Nanobody recognition of the Polyketide-8 synthase acyl carrier protein

The surface covered by the nanobody spanned helices and loops of this bacterial protein, where many acidic side chains lay among small and hydrophobic ones. Every structure and effect on binding described here came from computation rather than experiment.

Target sequence: MKLNELIIETFVLSSDISVKDEQGPGDLPGWDSLGHLTLMNAIERVYSVSVDMEEMIAIETVLDIRALLTEKGISDF

Starting nanobody: DVQLQASGGGSVQAGGSLRLSCVASQNLSSRYVLGWYRQVPGSQRERVALIWQETTAYAGSVEGRFTISRDNAKNSIYLQMNNLKPEDSAVYYCRASRYRIYWGQGTQVTVSS

The two are predicted to dock like this:
Amino acid sequence: MKLNELIIETFVLSSDISVKDEQGPGDLPGWDSLGHLTLMNAIERVYSVSVDMEEMIAIETVLDIRALLTEKGISDF
Amino acid sequence: DVQLQASGGGSVQAGGSLRLSCVASQNLSSRYVLGWYRQVPGSQRERVALIWQETTAYAGSVEGRFTISRDNAKNSIYLQMNNLKPEDSAVYYCRASRYRIYWGQGTQVTVSS
């Protein structure tokens, strides 16, 4: 599953929404503190990775998520 | 720990240009998400520009006017700011992120009309 599709699905966004790499918590409907935790859990499930608390706090943008997935050895997201 | 030192701020008339620099205490590898943020008093710090590997991303308000770049040999990132507007006036901060967030000290940019 592509990361942008996962974000759209997690926050129940219109499929017409264009998710941009500079966006983060507060920039998309539903991406509040609870939504951020929900998204991190979805990322762990979908990509079979572990995201600890320090990593979760350091994620402020979609680009941060791409970098995290790459660091964890994921090549297709 | 990564230490970041930002410089290059100053005063300029609207339409002018400035180039901000940020030097890191260690190698800024492609593993880091690097960026520039800005803050005006009383507001939250806002994202301006990001770079990771070959990917760049910009806030809509600066796209086409600002360019983020890096020089790995100098452990540095830059923000070239062209066609500056009074609303670009802010304290600018550089940021590096991998497992935690590291901030530079701010450098003031003031654009007069």

Numbering ran sequentially along each chain, without an antibody scheme. All swaps were in the binder, and each design was compared with the current lead, initially the starting nanobody.

Design 1. R95→E altered a CDR3 arginine that formed salt bridges with target E60 and D64 and a hydrogen bond to the backbone of target A58. Predicted affinity fell sharply. No reliable binding pose emerged, probably because an acid now faced two acids.

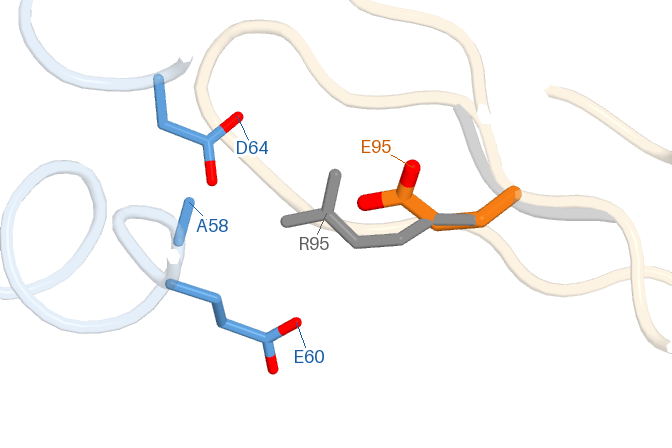
R95→E overlaid on the earlier pose beside target A58, E60 and D64, with the old side chain gray, the new orange and target residues blue. Dashes in these pictures mark polar contacts in a single prediction; only those that persist from model to model count as bonds in the text.

Design 2. A59→I enlarged a CDR2 residue with no consistent target contact. The modelled interface improved, and this became the current lead. The isoleucine only grazed target E22, too little to explain the gain.

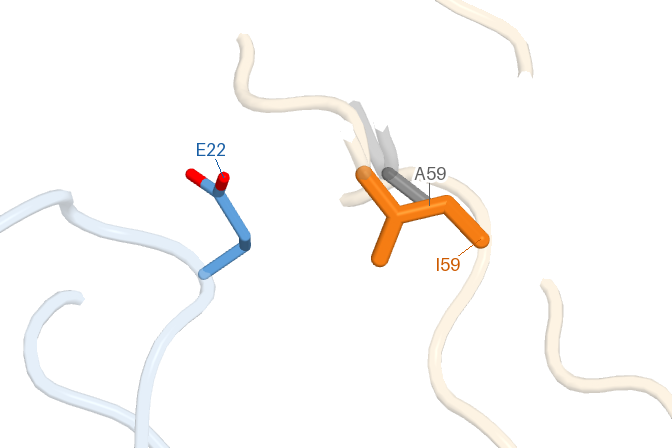
A59→I beside target E22.

Design 3. R98→S removed a CDR3 arginine paired with target E71. The complex was predicted to be looser. Serine merely brushed target A58, and although binder R31 now lay against target E71, that apparently did not replace the lost salt bridge.

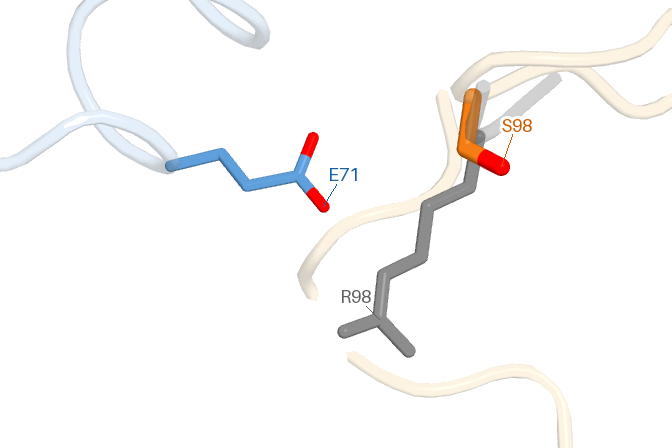
R98→S beside target E71.

Design 4. S97→H replaced a CDR3 serine in faint contact with target A58 and D64. The prediction was weaker binding. Histidine packed against both, hydrogen-bonding to the A58 backbone and to D64. However, binder R95 and R47 lost their bonds to the backbone of target A58 and E60, respectively, suggesting that the ring disturbed existing interactions.

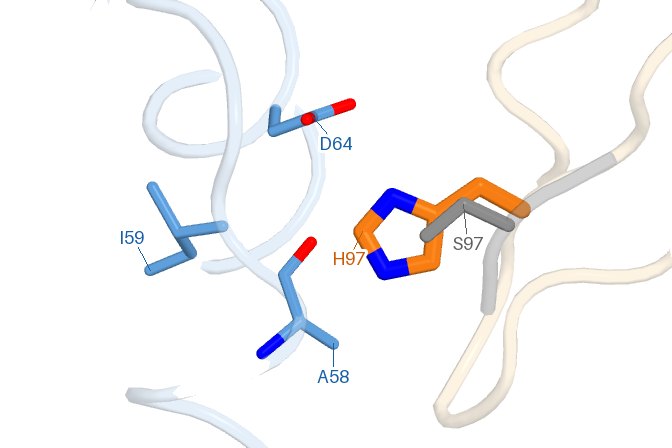
S97→H beside target A58, I59 and D64.

Design 5. Y58→N changed a CDR2 tyrosine that skimmed target E22. The swap seemed to hurt predicted binding badly. Asparagine kept the same faint contact, leaving the loss unexplained; the ring may have supported the binder's own structure.

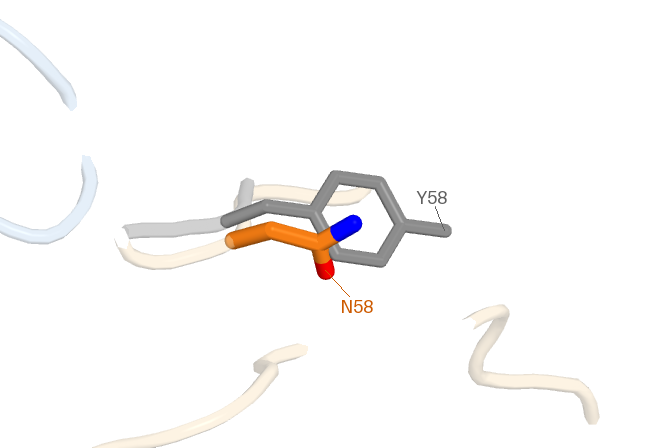
Y58→N, with no target residue close enough to draw.

Design 6. W52→R and R98→Y came together. The CDR2 tryptophan had covered target L63, R66, A67 and T70, while the arginine paired with target E71. Computed affinity dropped steeply, and no dependable pose was found. Placing a positive charge near target L63 and R66 could have contributed, as could losing the salt bridge.

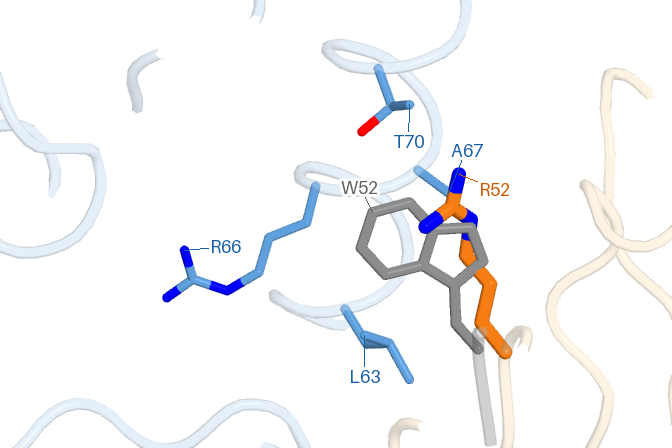
W52→R beside target L63, R66, A67 and T70.

Design 7. T55→D replaced a CDR2 threonine resting on target L63. The modelled interface was far worse, with no settled pose. A carboxylate was probably ill suited to a leucine neighbor, particularly with target D21 nearby.

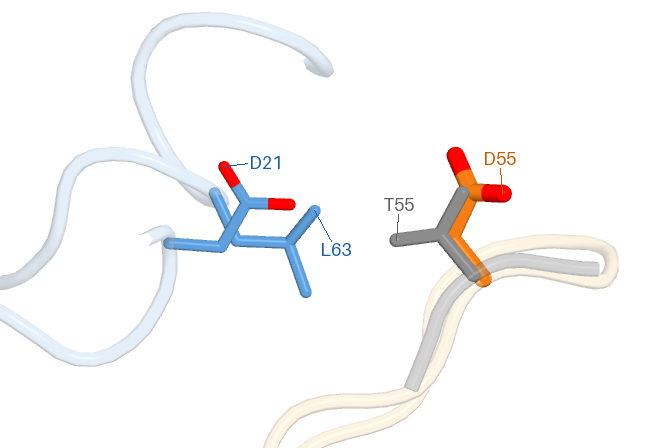
T55→D beside target D21 and L63.

Design 8. A57→G removed a CDR2 methyl group from a residue lying against target D21 and E22. A looser complex was predicted. Glycine retained only a marginal contact with E22, so even this small side chain appeared to supply useful packing.

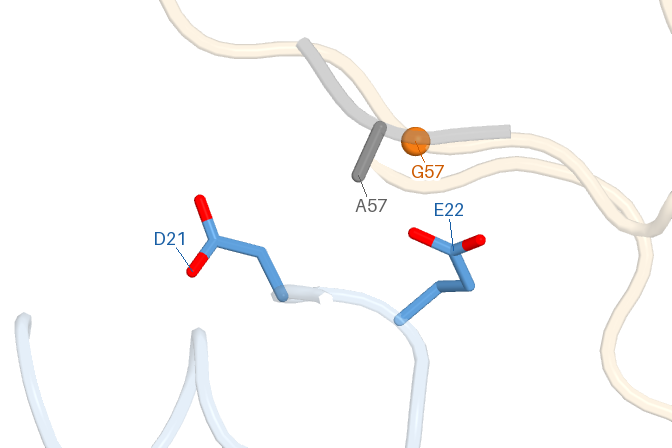
A57→G beside target D21 and E22.

Design 9. R95→N put a neutral amide in place of the arginine engaging target A58, E60 and D64. The prediction was much weaker binding, without a credible pose. Together with design 1, this implied that avoiding repulsion was insufficient: the site favored arginine's charge, reach or both.

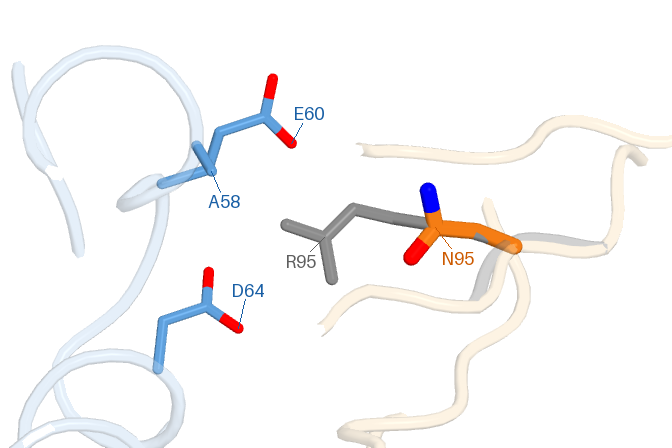
R95→N overlaid on the earlier pose beside target A58, E60 and D64.

Design 10. L50→W enlarged a CDR2 leucine seated against target E22, T61 and L63. The swap seemed to harm modelled binding severely. No convincing pose remained, perhaps because the indole was too bulky for the space that leucine filled.

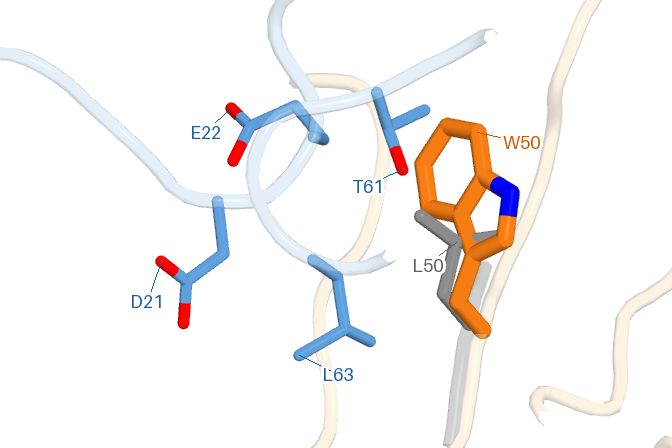
L50→W beside target D21, E22, T61 and L63.

Design 11. R31→Y exchanged a CDR1 arginine that formed a salt bridge with target E71. Predicted affinity rose, and the design became the current lead. Tyrosine packed against the same glutamate. With binder R98 already supplying a countercharge, a broad ring may have been more useful than another cation.

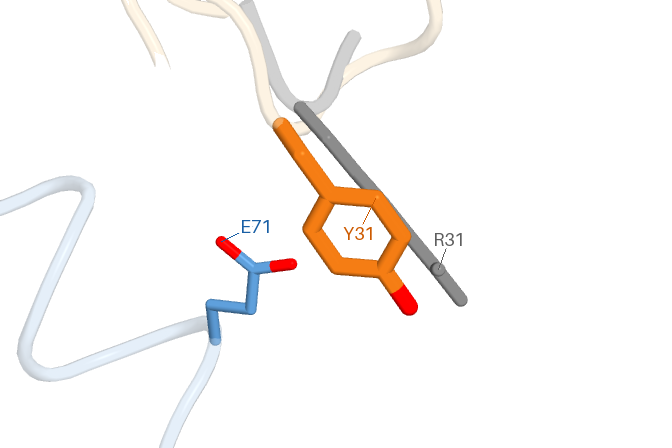
R31→Y beside target E71.

Design 12. W52→F and S97→G reduced two side chains, the first covering target L63, R66, A67 and T70, the second grazing target A58 and D64. The computed interface improved, and both swaps entered the current lead. Phenylalanine kept all but the R66 contact, while glycine made no lasting contact. Binder V33, R98 and Y99 gained contacts with target D64, A67 and E55, respectively. Binder R47 lost its bond to the target E60 backbone, and binder R95 its links to target A58 and D64. Smaller residues may have let the surfaces resettle, but neither swap could be credited alone.

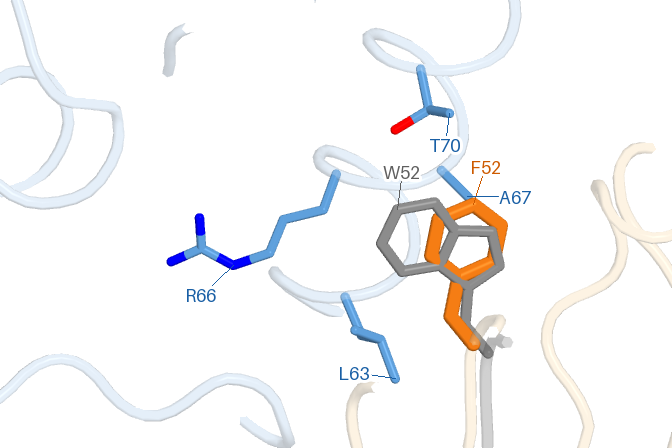
W52→F beside target L63, R66, A67 and T70.

Design 13. Y99→H changed a CDR3 tyrosine that packed against and hydrogen-bonded to target E55 and E71. The complex was predicted to be tighter, making this the current lead. Histidine kept both hydrogen bonds without the packing, and binder R47 and R95 regained the interactions lost in design 12. Binder L50 and R98 drew away from target L63 and A67, respectively. The smaller ring plausibly let the arginines seat better.

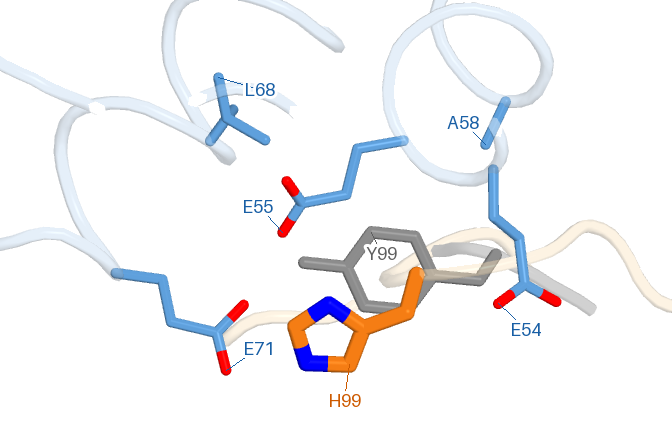
Y99→H beside target E54, E55, A58, L68 and E71.

Design 14. I101→V shortened a CDR3 residue lying on target A58 and E60. The prediction was weaker binding. Valine made no persistent contact, and although binder L50 returned to target L63, the newly restored R47 and R95 interactions disappeared. Isoleucine's extra carbon apparently helped hold that region in place.

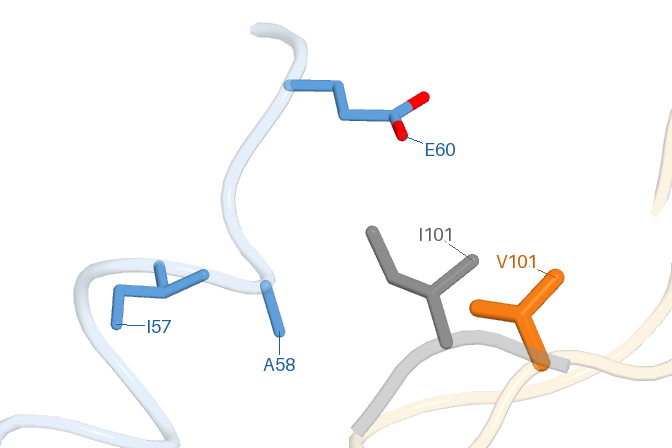
I101→V beside target I57, A58 and E60.

Design 15. Y58→F and R100→I altered the tyrosine skimming target E22 and a CDR3 arginine resting on target E54. Together they seemed to hurt predicted binding greatly. Phenylalanine still skimmed E22, but isoleucine had no stable contact. Binder R95 lost its bond to the target A58 backbone, binder I101 its packing on that residue, and binder H99 its bond to target E71. This suggested a displaced CDR3, although the two swaps' shares remained unknown.

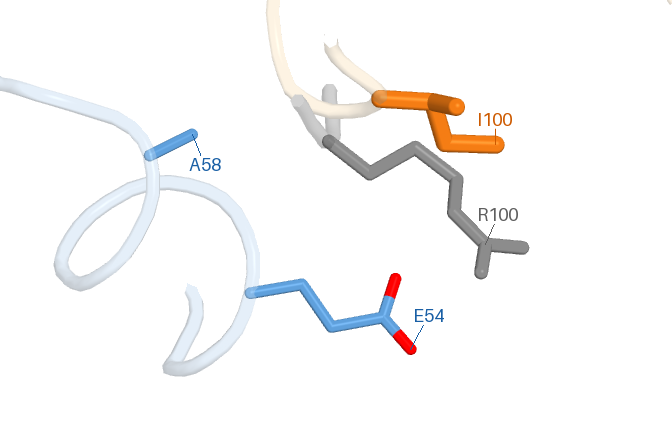
R100→I beside target E54 and A58.

Design 16. Y31→R restored the original residue where tyrosine now packed against target T70 and E71. Computed affinity fell markedly. The salt bridge to E71 returned without the T70 contact, supporting the inference that ring packing was worth more here than charge pairing.

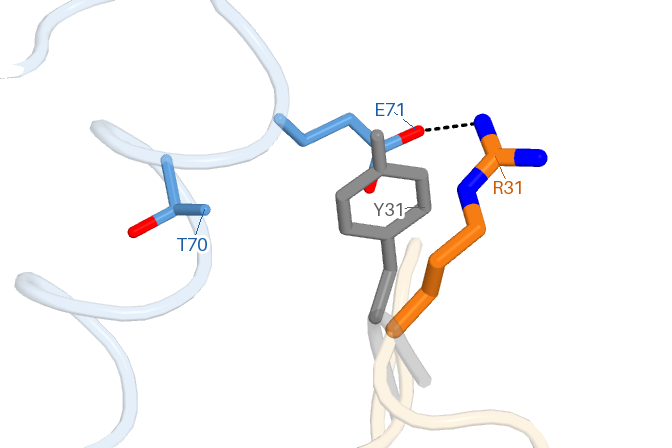
Y31→R beside target T70 and E71.

Design 17. L50→D and H99→N replaced the leucine on target E22 and T61 and the histidine bonded to target E55 and E71. The modelled interface was much poorer. Aspartate only brushed target T61 and L63, asparagine only brushed target E54, E55 and A58, and binder R100 left target E54. An added acid on an acidic surface and the lost hydrogen bonds were both plausible causes.

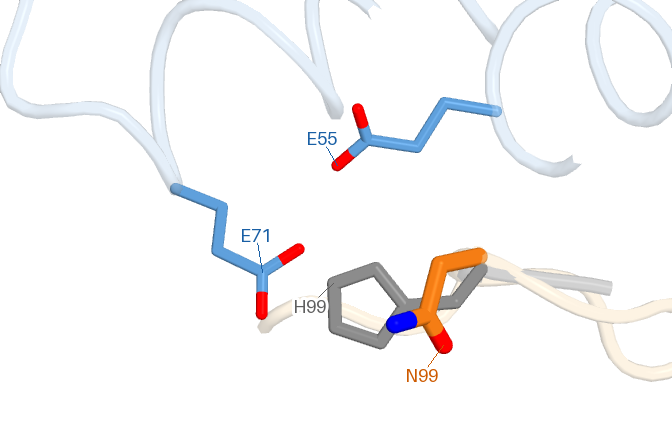
H99→N beside target E55 and E71.

Design 18. Y31→V substituted a small branched side chain for the ring on target T70 and E71. The predicted complex was far looser. Valine made no steady contact, suggesting that hydrophobicity without the ring's reach was insufficient.

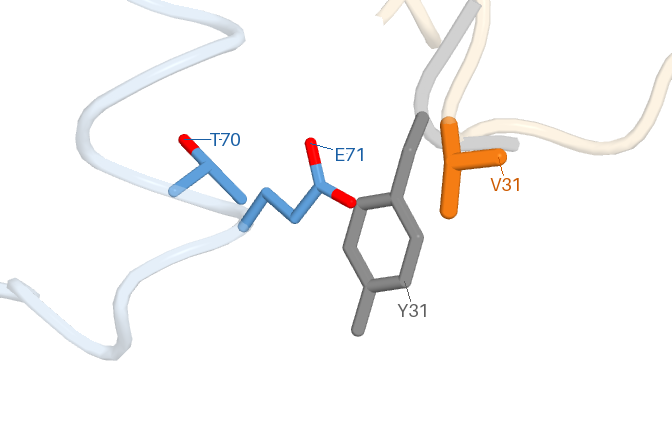
Y31→V beside target T70 and E71.

Design 19. R100→N shortened and neutralized the arginine against target E54. The prediction was weaker binding. Like isoleucine in design 15, asparagine failed to maintain a target contact, so length, and perhaps positive charge, seemed to matter.

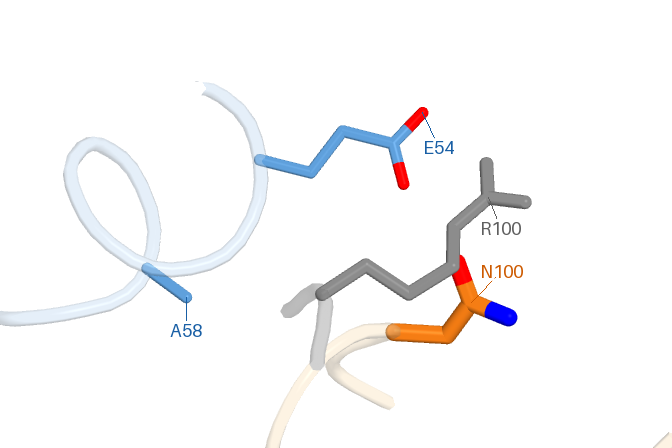
R100→N beside target E54 and A58.

The best overall was design 13, carrying R31→Y, W52→F, A59→I, S97→G and Y99→H. Its interface was modelled with confidence, and its predicted binding was far better than the starting nanobody's.

Final nanobody: DVQLQASGGGSVQAGGSLRLSCVASQNLSSYYVLGWYRQVPGSQRERVALIFQETTAYIGSVEGRFTISRDNAKNSIYLQMNNLKPEDSAVYYCRAGRHRIYWGQGTQVTVSS

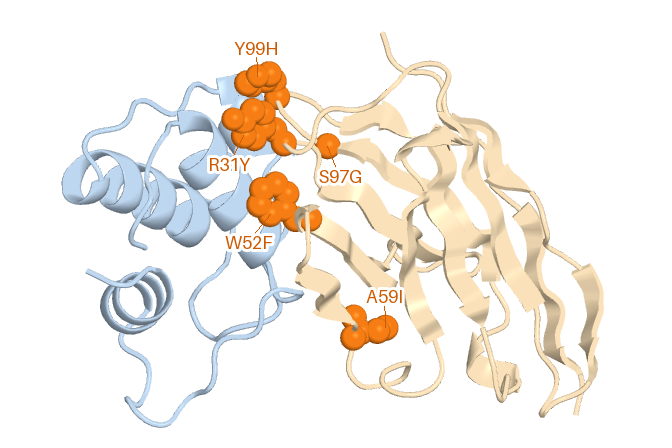
The final complex, with the target pale blue, the binder pale orange and side chains differing from the start as orange spheres.

For this target, the predictions favored long, positive side chains facing the acids: binder R95 at target E60 and D64, R98 at target E71, and R100 at target E54. Binder H99 linked target E55 and E71 through hydrogen bonds, while position 31 favored an aromatic ring over target T70 and E71. In the framework, binder R47 paired with target D27 and binder Y37 bonded to target E60, though neither was varied.

The remaining surface favored closely fitted, uncharged side chains: binder V33, F52 and T55 around target L63, binder L50 and A57 against target E22, and binder I101 over target A58 and E60. Binder Y58 and I59 were preferred despite scant contact. The predictions argued against acids at binder positions 55 and 95, added bulk at 50 and 97, and shortening the side chains at 31, 57, 98, 100 and 101.